The target is a BON domain-containing protein from Flavihumibacter solisilvae.

Target sequence: MGLIVALSACKPKDADIEKSIAGAISAYPGVSVTVNDGTATLTGEVADESTRSAVETAAKSVKGVKSVNNQLTVPPPPPPPVTINPDATLQQSVSTIITDMKLSKVNAAVSDGVITLTGEIKKAELPGLIQKLNEIKPKKIENKLVIK

Starting antibody Fv, with heavy (HC) and light (LC) chains each numbered sequentially: VH: EVQLQESGPSLVKPSQTLSLTCSVTGDSVRRDIWSWIRKFPGNKLEYMGYIDSDGKTYYHPSLKSRISITRDTSKNQYYLQLNSVTTEDTATYYCASDVDGVWGAGTTVTVSS VL: DIVLTQSPATLSVTPGDSVSLSCRASQSVIMLLHWYQQKSHESPRLLIKYEDKLESGIPSRFSGSGSGTDFTLSINSVETEDFGMYFCQQEFSEPETFGGGTKLEIK

A model of the two together, with the target as the first chain:
Amino acid sequence: MGLIVALSACKPKDADIEKSIAGAISAYPGVSVTVNDGTATLTGEVADESTRSAVETAAKSVKGVKSVNNQLTVPPPPPPPVTINPDATLQQSVSTIITDMKLSKVNAAVSDGVITLTGEIKKAELPGLIQKLNEIKPKKIENKLVIK
Amino acid sequence: EVQLQESGPSLVKPSQTLSLTCSVTGDSVRRDIWSWIRKFPGNKLEYMGYIDSDGKTYYHPSLKSRISITRDTSKNQYYLQLNSVTTEDTATYYCASDVDGVWGAGTTVTVSS
Amino acid sequence: DIVLTQSPATLSVTPGDSVSLSCRASQSVIMLLHWYQQKSHESPRLLIKYEDKLESGIPSRFSGSGSGTDFTLSINSVETEDFGMYFCQQEFSEPETFGGGTKLEIK
């Protein structure tokens, strides 16, 4: 087999390719590689898709690699942090006041602490609404209601 | 452009009924809030009351026993009736679109025997 | 009844002056405070609604400010057509009431 091994000496063996890939990807923890007939199979978990692609590219750059079977996984992204939106809290309070007063034709939007009122209201009901809304300390009340 | 014009007598005797008409153009008295305001000698203003879009009325408490505000939507007019007048009811009477802040020219009514 | 007290009763100025007219309420008025102008032999004209909202067609030299019990109408660079009576009105508490007015007159 020495003469046949001499022909094989023109191309790296799978074990040599495997060692070269392992060196090339050594910066990426949790990644494993196996090589069979020039095909490198990557397994493990990496932090994101850009890292998954970077490992594949590094493996492809090694001499003797015919193809890369990328079986690396990426965990799902963490859920976004919960934030308290002051406008959302104010909006909920406004909506409760409007409902409690049975003002079915009044609409309110809140932005930057400003309550904007639209829709329709009876003249006699407006002062009571304004008083209740002022008690929850908005930055301002904008009245765009049609007064009936 | 809403426009309002008062009409009615300029002289009314004490104990009689003052009746004024407001003629409205450019809007319908069926909608919005229509009011009466008066200005006494000496420039003091008094909000007398209103009629709303449903035909419901509000009256100043000091006038409630003797005031009536009504409307006729077919003529596009609304009316003030003030019963049992005295010399203290001498004033310039204005009709107004309460929401638009548009007033009529005013009509001066003197209550005198 | 909410009493609206306007001061001064008369304000004598030269055209080009900037002025402030005061309206003080006997108790708190929230938002529903308005300003009118009435020139000699004319009907009142709404200038400012809801404390500080300039009505359409009213020159930008007019502005309103204040809250609670203290309200101000400001006129930057008074013009000759601005002379006349100014009064505030509240519709927050029944009965609706007017101030006694401020006369703006030429010095």

All structures and outcomes here are predictions, with no laboratory measurements behind them.

Q: LC M31 rests against target I130, I141 and N143. What does M to I at LC position 31 do?

A: The mutant ranks higher and becomes the best design so far. LC I31 keeps target I130 and I141 but loses N143, while LC I30 gains target Q131 and LC L32 gains target I130. The compact, branched side chain may let the loop settle closer to the target helix.

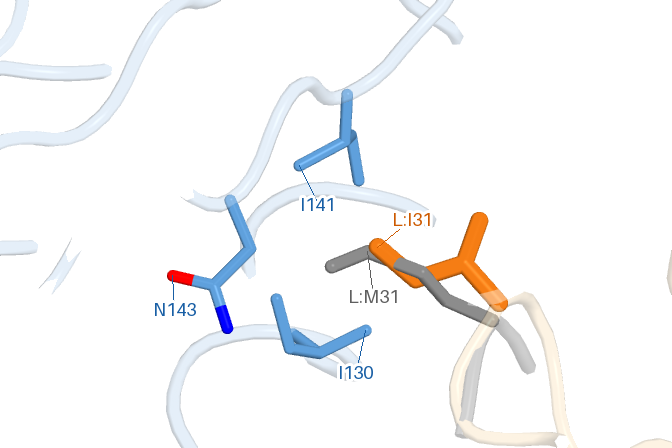
M to I at LC position 31, with the old side chain gray, the new one orange, and target I130, I141 and N143 blue. Dashes in these pictures mark polar contacts in a single prediction; some don't hold up in repeat predictions, and the text doesn't count them.

Q: HC V99 touches target I147. How does V to N at HC position 99 fare?

A: Predicted binding is about the same, so valine stays. Asparagine keeps the contact and adds a hydrogen bond to the target I147 backbone, which perhaps only repays the cost of taking the amide out of water.

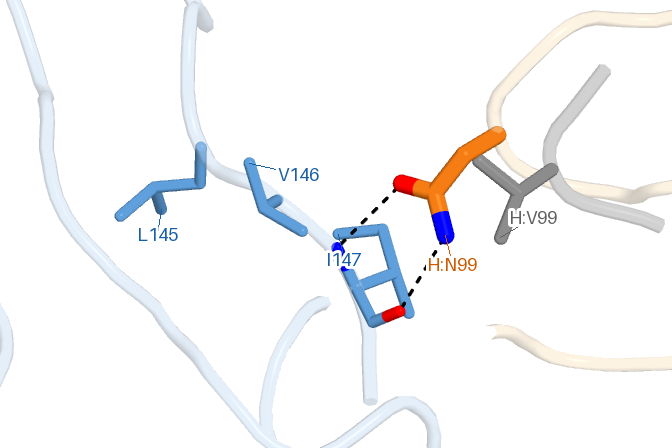
V to N at HC position 99, beside target L145, V146 and I147.

Q: HC I33 touches target K123, I147 and K148, LC L32 lies against target L126, P127 and I130, and LC E91 forms a salt bridge with target K123. What follows from I to L at HC position 33, L to Q at LC position 32 and E to L at LC position 91?

A: The mutant ranks far lower and cannot be placed reliably on the target. Polar glutamine on a hydrophobic patch is one plausible cause, but the three effects cannot be separated.

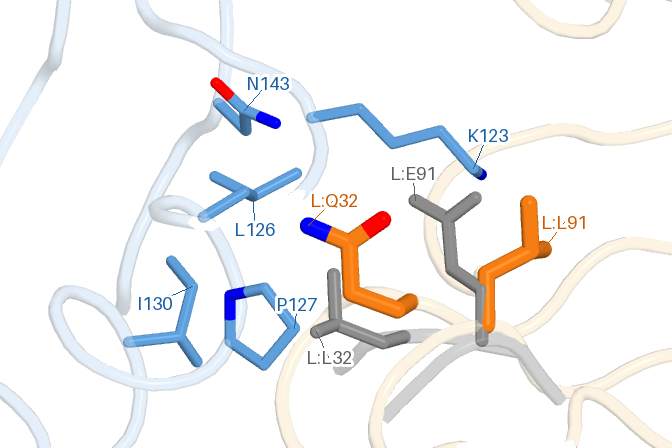
L to Q at LC position 32 and E to L at LC position 91, overlaid on the earlier pose near target K123, L126, P127 and I130.

Q: LC Y50 contacts target L126 and N143 and hydrogen-bonds to the latter. What about Y to W at LC position 50?

A: The ranking is essentially unchanged, and tyrosine stays. Tryptophan loses the hydrogen bond but keeps both neighbours and reaches target I147, so its broader ring may make up the difference.

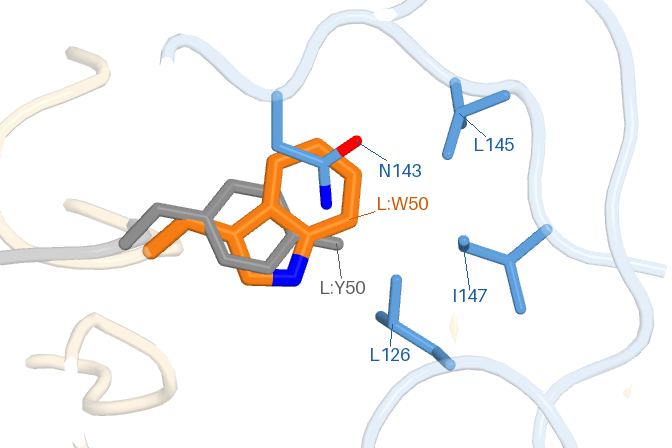
Y to W at LC position 50, with target L126, N143 and I147.

Q: HC Y50 leans on target K123, HC D52 grazes target K122 and K148, and LC Y50 meets target L126 and N143. What comes of Y to V at HC position 50, D to N at HC position 52 and Y to L at LC position 50?

A: Predicted binding is far weaker, and the binding mode becomes uncertain. Losing both aromatic rings probably removes useful packing, though no single substitution can be blamed.

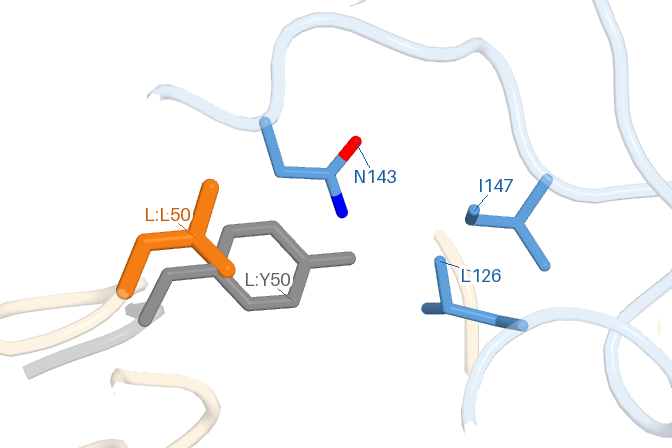
Y to L at LC position 50, overlaid on the earlier pose near target L126, N143 and I147.

Q: With LC Y50 still against target L126 and N143, what does Y to I at LC position 50 do alone?

A: This mutant ranks far lower. Isoleucine touches target N143 but loses the hydrogen bond and the contact with L126. Since tryptophan manages without that bond, the reach of a large ring seems to matter more.

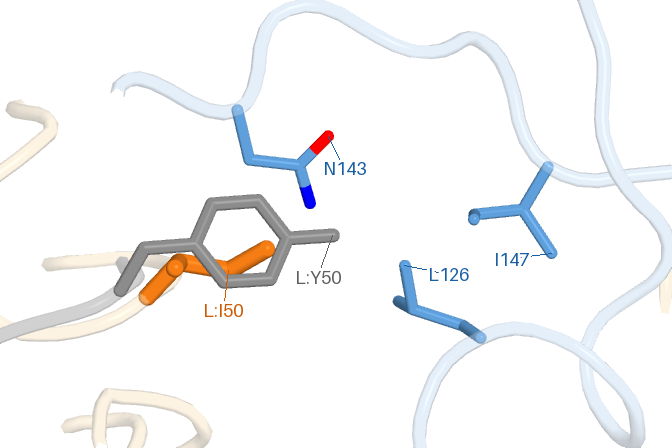
Y to I at LC position 50, with target L126, N143 and I147.

Q: HC I33 contacts target K123, I147 and K148, and HC V99 also meets target I147. What happens when I to T at HC position 33 joins V to N at HC position 99?

A: Predicted binding is stronger, and both substitutions are carried forward. HC T33 keeps only target K123, while HC N99 touches target V146 and I147 and hydrogen-bonds to the I147 backbone. HC S53 gains packing against target K148 and hydrogen bonds to its backbone. Asparagine alone is neutral, so threonine appears to make the difference, by itself or in partnership, perhaps by giving the target's tail room.

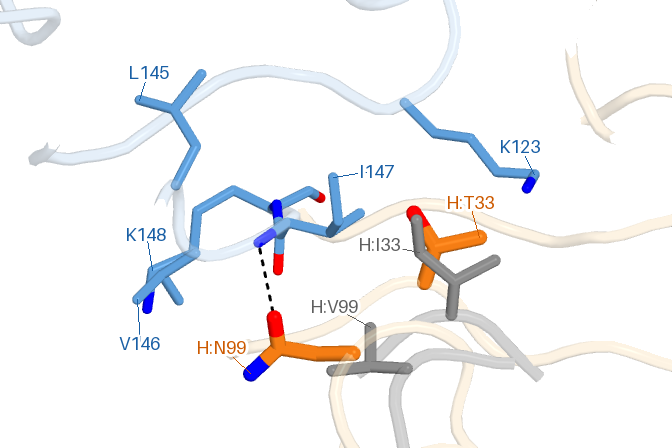
I to T at HC position 33 and V to N at HC position 99, with target K123, V146, I147 and K148.

Q: HC D32 lightly brushes target I147 and K148, LC K53 skims target N143 and K144, and LC E96 pairs with target K123. How do D to H at HC position 32, K to Q at LC position 53 and E to D at LC position 96 fare together?

A: The mutant ranks higher, and all three enter the best design so far. LC Q53 hydrogen-bonds to the target N143 backbone, LC D96 keeps the salt bridge, and HC H32 remains peripheral. HC S53 loses its hydrogen bonds to target K148, and HC N99 loses target V146. The new bond and the removal of a positive charge near target lysines may help, but no substitution is isolated.

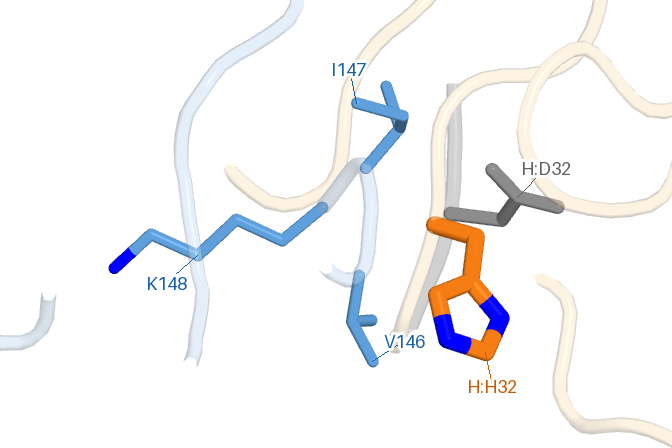
D to H at HC position 32, beside target V146, I147 and K148.

Q: HC R31 just reaches target K148, HC Y50 touches target K123, and LC Y50 contacts target L126 and N143. What results from R to K at HC position 31 with Y to G at position 50 of both HC and LC?

A: Predicted binding is weaker. HC K31 stays marginal, and neither glycine holds a lasting target contact. The missing rings are the likeliest cause.

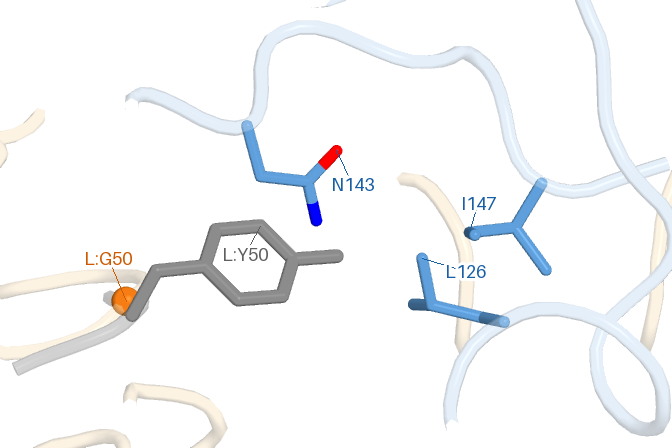
Y to G at LC position 50, with target L126, N143 and I147.

Q: LC E91 forms a salt bridge with target K123. What does E to N at LC position 91 do?

A: The mutant ranks about level and is not kept. Asparagine only grazes target K123, L126 and P127. The bridge may be dispensable because other acidic residues, including LC D96, serve the same lysine.

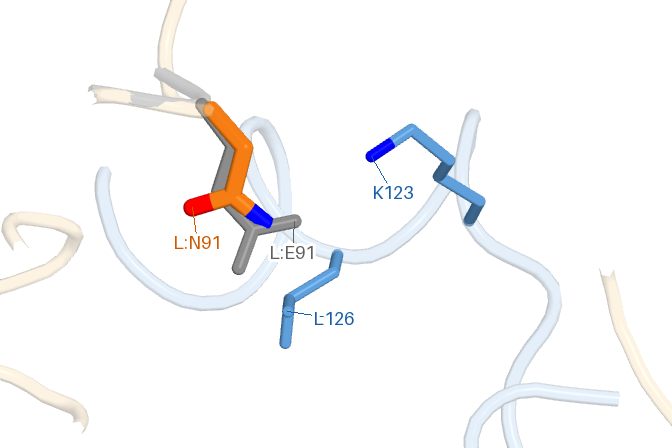
E to N at LC position 91, near target K123 and L126.

Q: HC S53 touches target K148, and LC L32 sits against target L126, P127 and I130. How about S to D at HC position 53 with L to R at LC position 32?

A: The ranking is far lower, with no dependable placement on the target. Burying arginine's charge in a hydrophobic patch is probably costly, echoing the mutant with glutamine there, although neither changes that position alone.

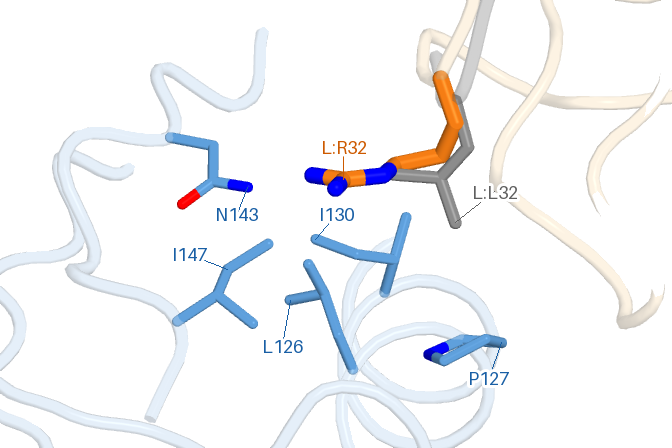
L to R at LC position 32, with target L126, P127 and I130.

Q: LC E94 has no consistent target contact. What is the effect of E to L at LC position 94?

A: Predicted binding hardly changes, and glutamate stays. Leucine only brushes target K123, suggesting a position at the rim. A backbone hydrogen bond appears between HC T33 and target I147 without evident benefit.

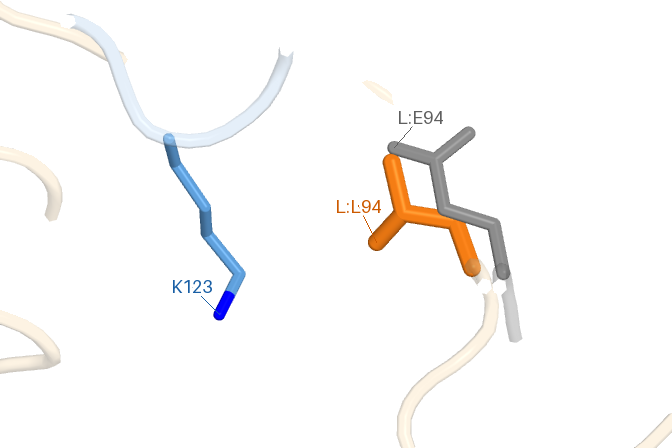
E to L at LC position 94, near target K123.

Q: HC N99 touches target I147 and bonds to its backbone, while LC D52 forms a salt bridge with target K140. What follows from N to F at HC position 99 and D to P at LC position 52?

A: This pair ranks far lower. HC F99 touches target V146 instead, LC P52 has no stable contact, and LC Y50 loses its hydrogen bond to target N143, although HC Y47 gains target K123. The lost polar interactions or a loop distorted by proline could be responsible.

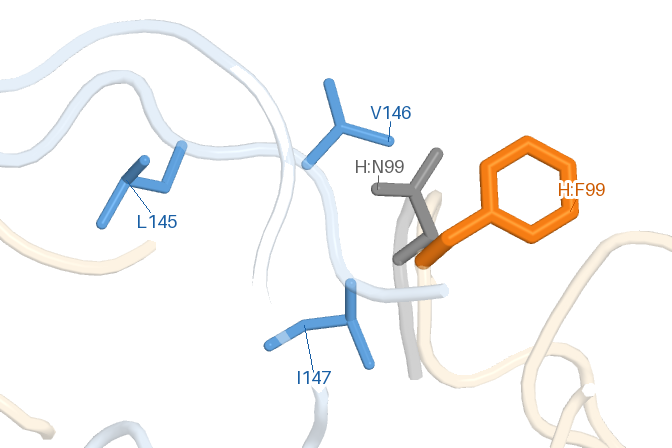
N to F at HC position 99, beside target L145, V146 and I147.

Q: LC Q53 bonds to the target N143 backbone, and LC F92 rests on target P127 and Q131. What do Q to E at LC position 53 and F to M at LC position 92 do?

A: They leave the ranking about where it is, and neither is kept. LC E53 trades the hydrogen bond for a salt bridge with target K144, and LC M92 retains both helix contacts. Each may be an even exchange.

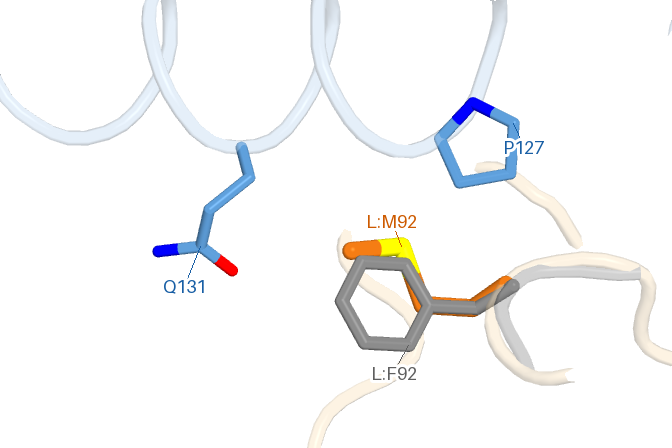
F to M at LC position 92, with target P127 and Q131.

Q: LC E91 still pairs with target K123. How does E to I at LC position 91 fare?

A: Predicted binding is similar, so glutamate remains. Isoleucine makes only glancing contact with target K123, L126 and P127. As with asparagine, the result suggests that this salt bridge is optional.

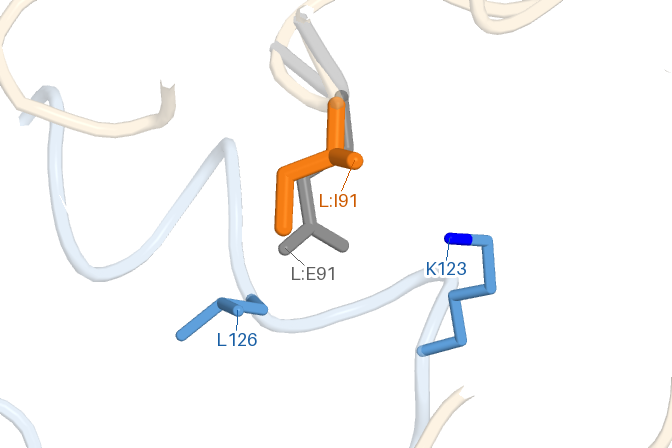
E to I at LC position 91, near target K123 and L126.

Q: HC T33 and HC Y50 both touch target K123, and the threonine now also bonds to the target K148 backbone. What comes of T to S at HC position 33 with Y to F at HC position 50?

A: The mutant ranks about the same and is set aside. Both new residues preserve those contacts, so the methyl and hydroxyl they respectively lack seem unnecessary. Elsewhere, HC D52 and HC D98 lose salt bridges, perhaps offset by new packing of HC D54 on target K122 and HC Y58 on target A124.

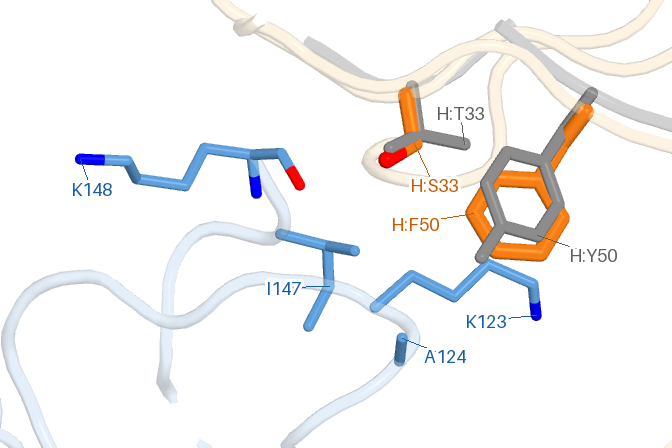
T to S at HC position 33 and Y to F at HC position 50, with target K123, A124, I147 and K148.

The best design overall: VH: EVQLQESGPSLVKPSQTLSLTCSVTGDSVRRHTWSWIRKFPGNKLEYMGYIDSDGKTYYHPSLKSRISITRDTSKNQYYLQLNSVTTEDTATYYCASDNDGVWGAGTTVTVSS VL: DIVLTQSPATLSVTPGDSVSLSCRASQSVIILLHWYQQKSHESPRLLIKYEDQLESGIPSRFSGSGSGTDFTLSINSVETEDFGMYFCQQEFSEPDTFGGGTKLEIK

It carries HC H32, T33 and N99 together with LC I31, Q53 and D96. It ranks far higher than the start, and its interface is predicted with confidence.

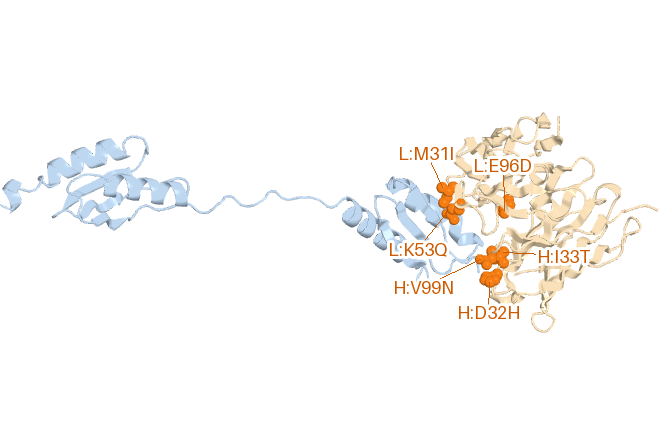
The whole final complex, with the target pale blue, the binder pale orange and side chains that differ from the start as orange spheres.

The predictions favor hydrophobic side chains at LC positions 30, 31, 32 and 92 against the target helix spanning L126 to N134, with isoleucine preferred to methionine at LC position 31. LC position 50 needs a large aromatic ring, tyrosine or tryptophan, that reaches both target L126 and N143.

Along the target's tail, they favor a small polar residue at HC position 33 paired with asparagine at HC position 99, both bonding to backbone. LC position 53 accepts glutamine or glutamate. Acidic residues face the target's lysines: HC D52 and D54 meet K122, HC D98 and LC D96 meet K123, and LC D52 meets K140. An aromatic residue at HC position 50 also lies against target K123, while LC positions 91 and 94 tolerate change.

The clearest thing to avoid is a smaller, nonaromatic residue at LC position 50. On the less certain evidence of combined substitutions, the predictions also disfavor polar or charged residues at LC position 32, losing the ring at HC position 50, and phenylalanine at HC position 99 together with proline at LC position 52.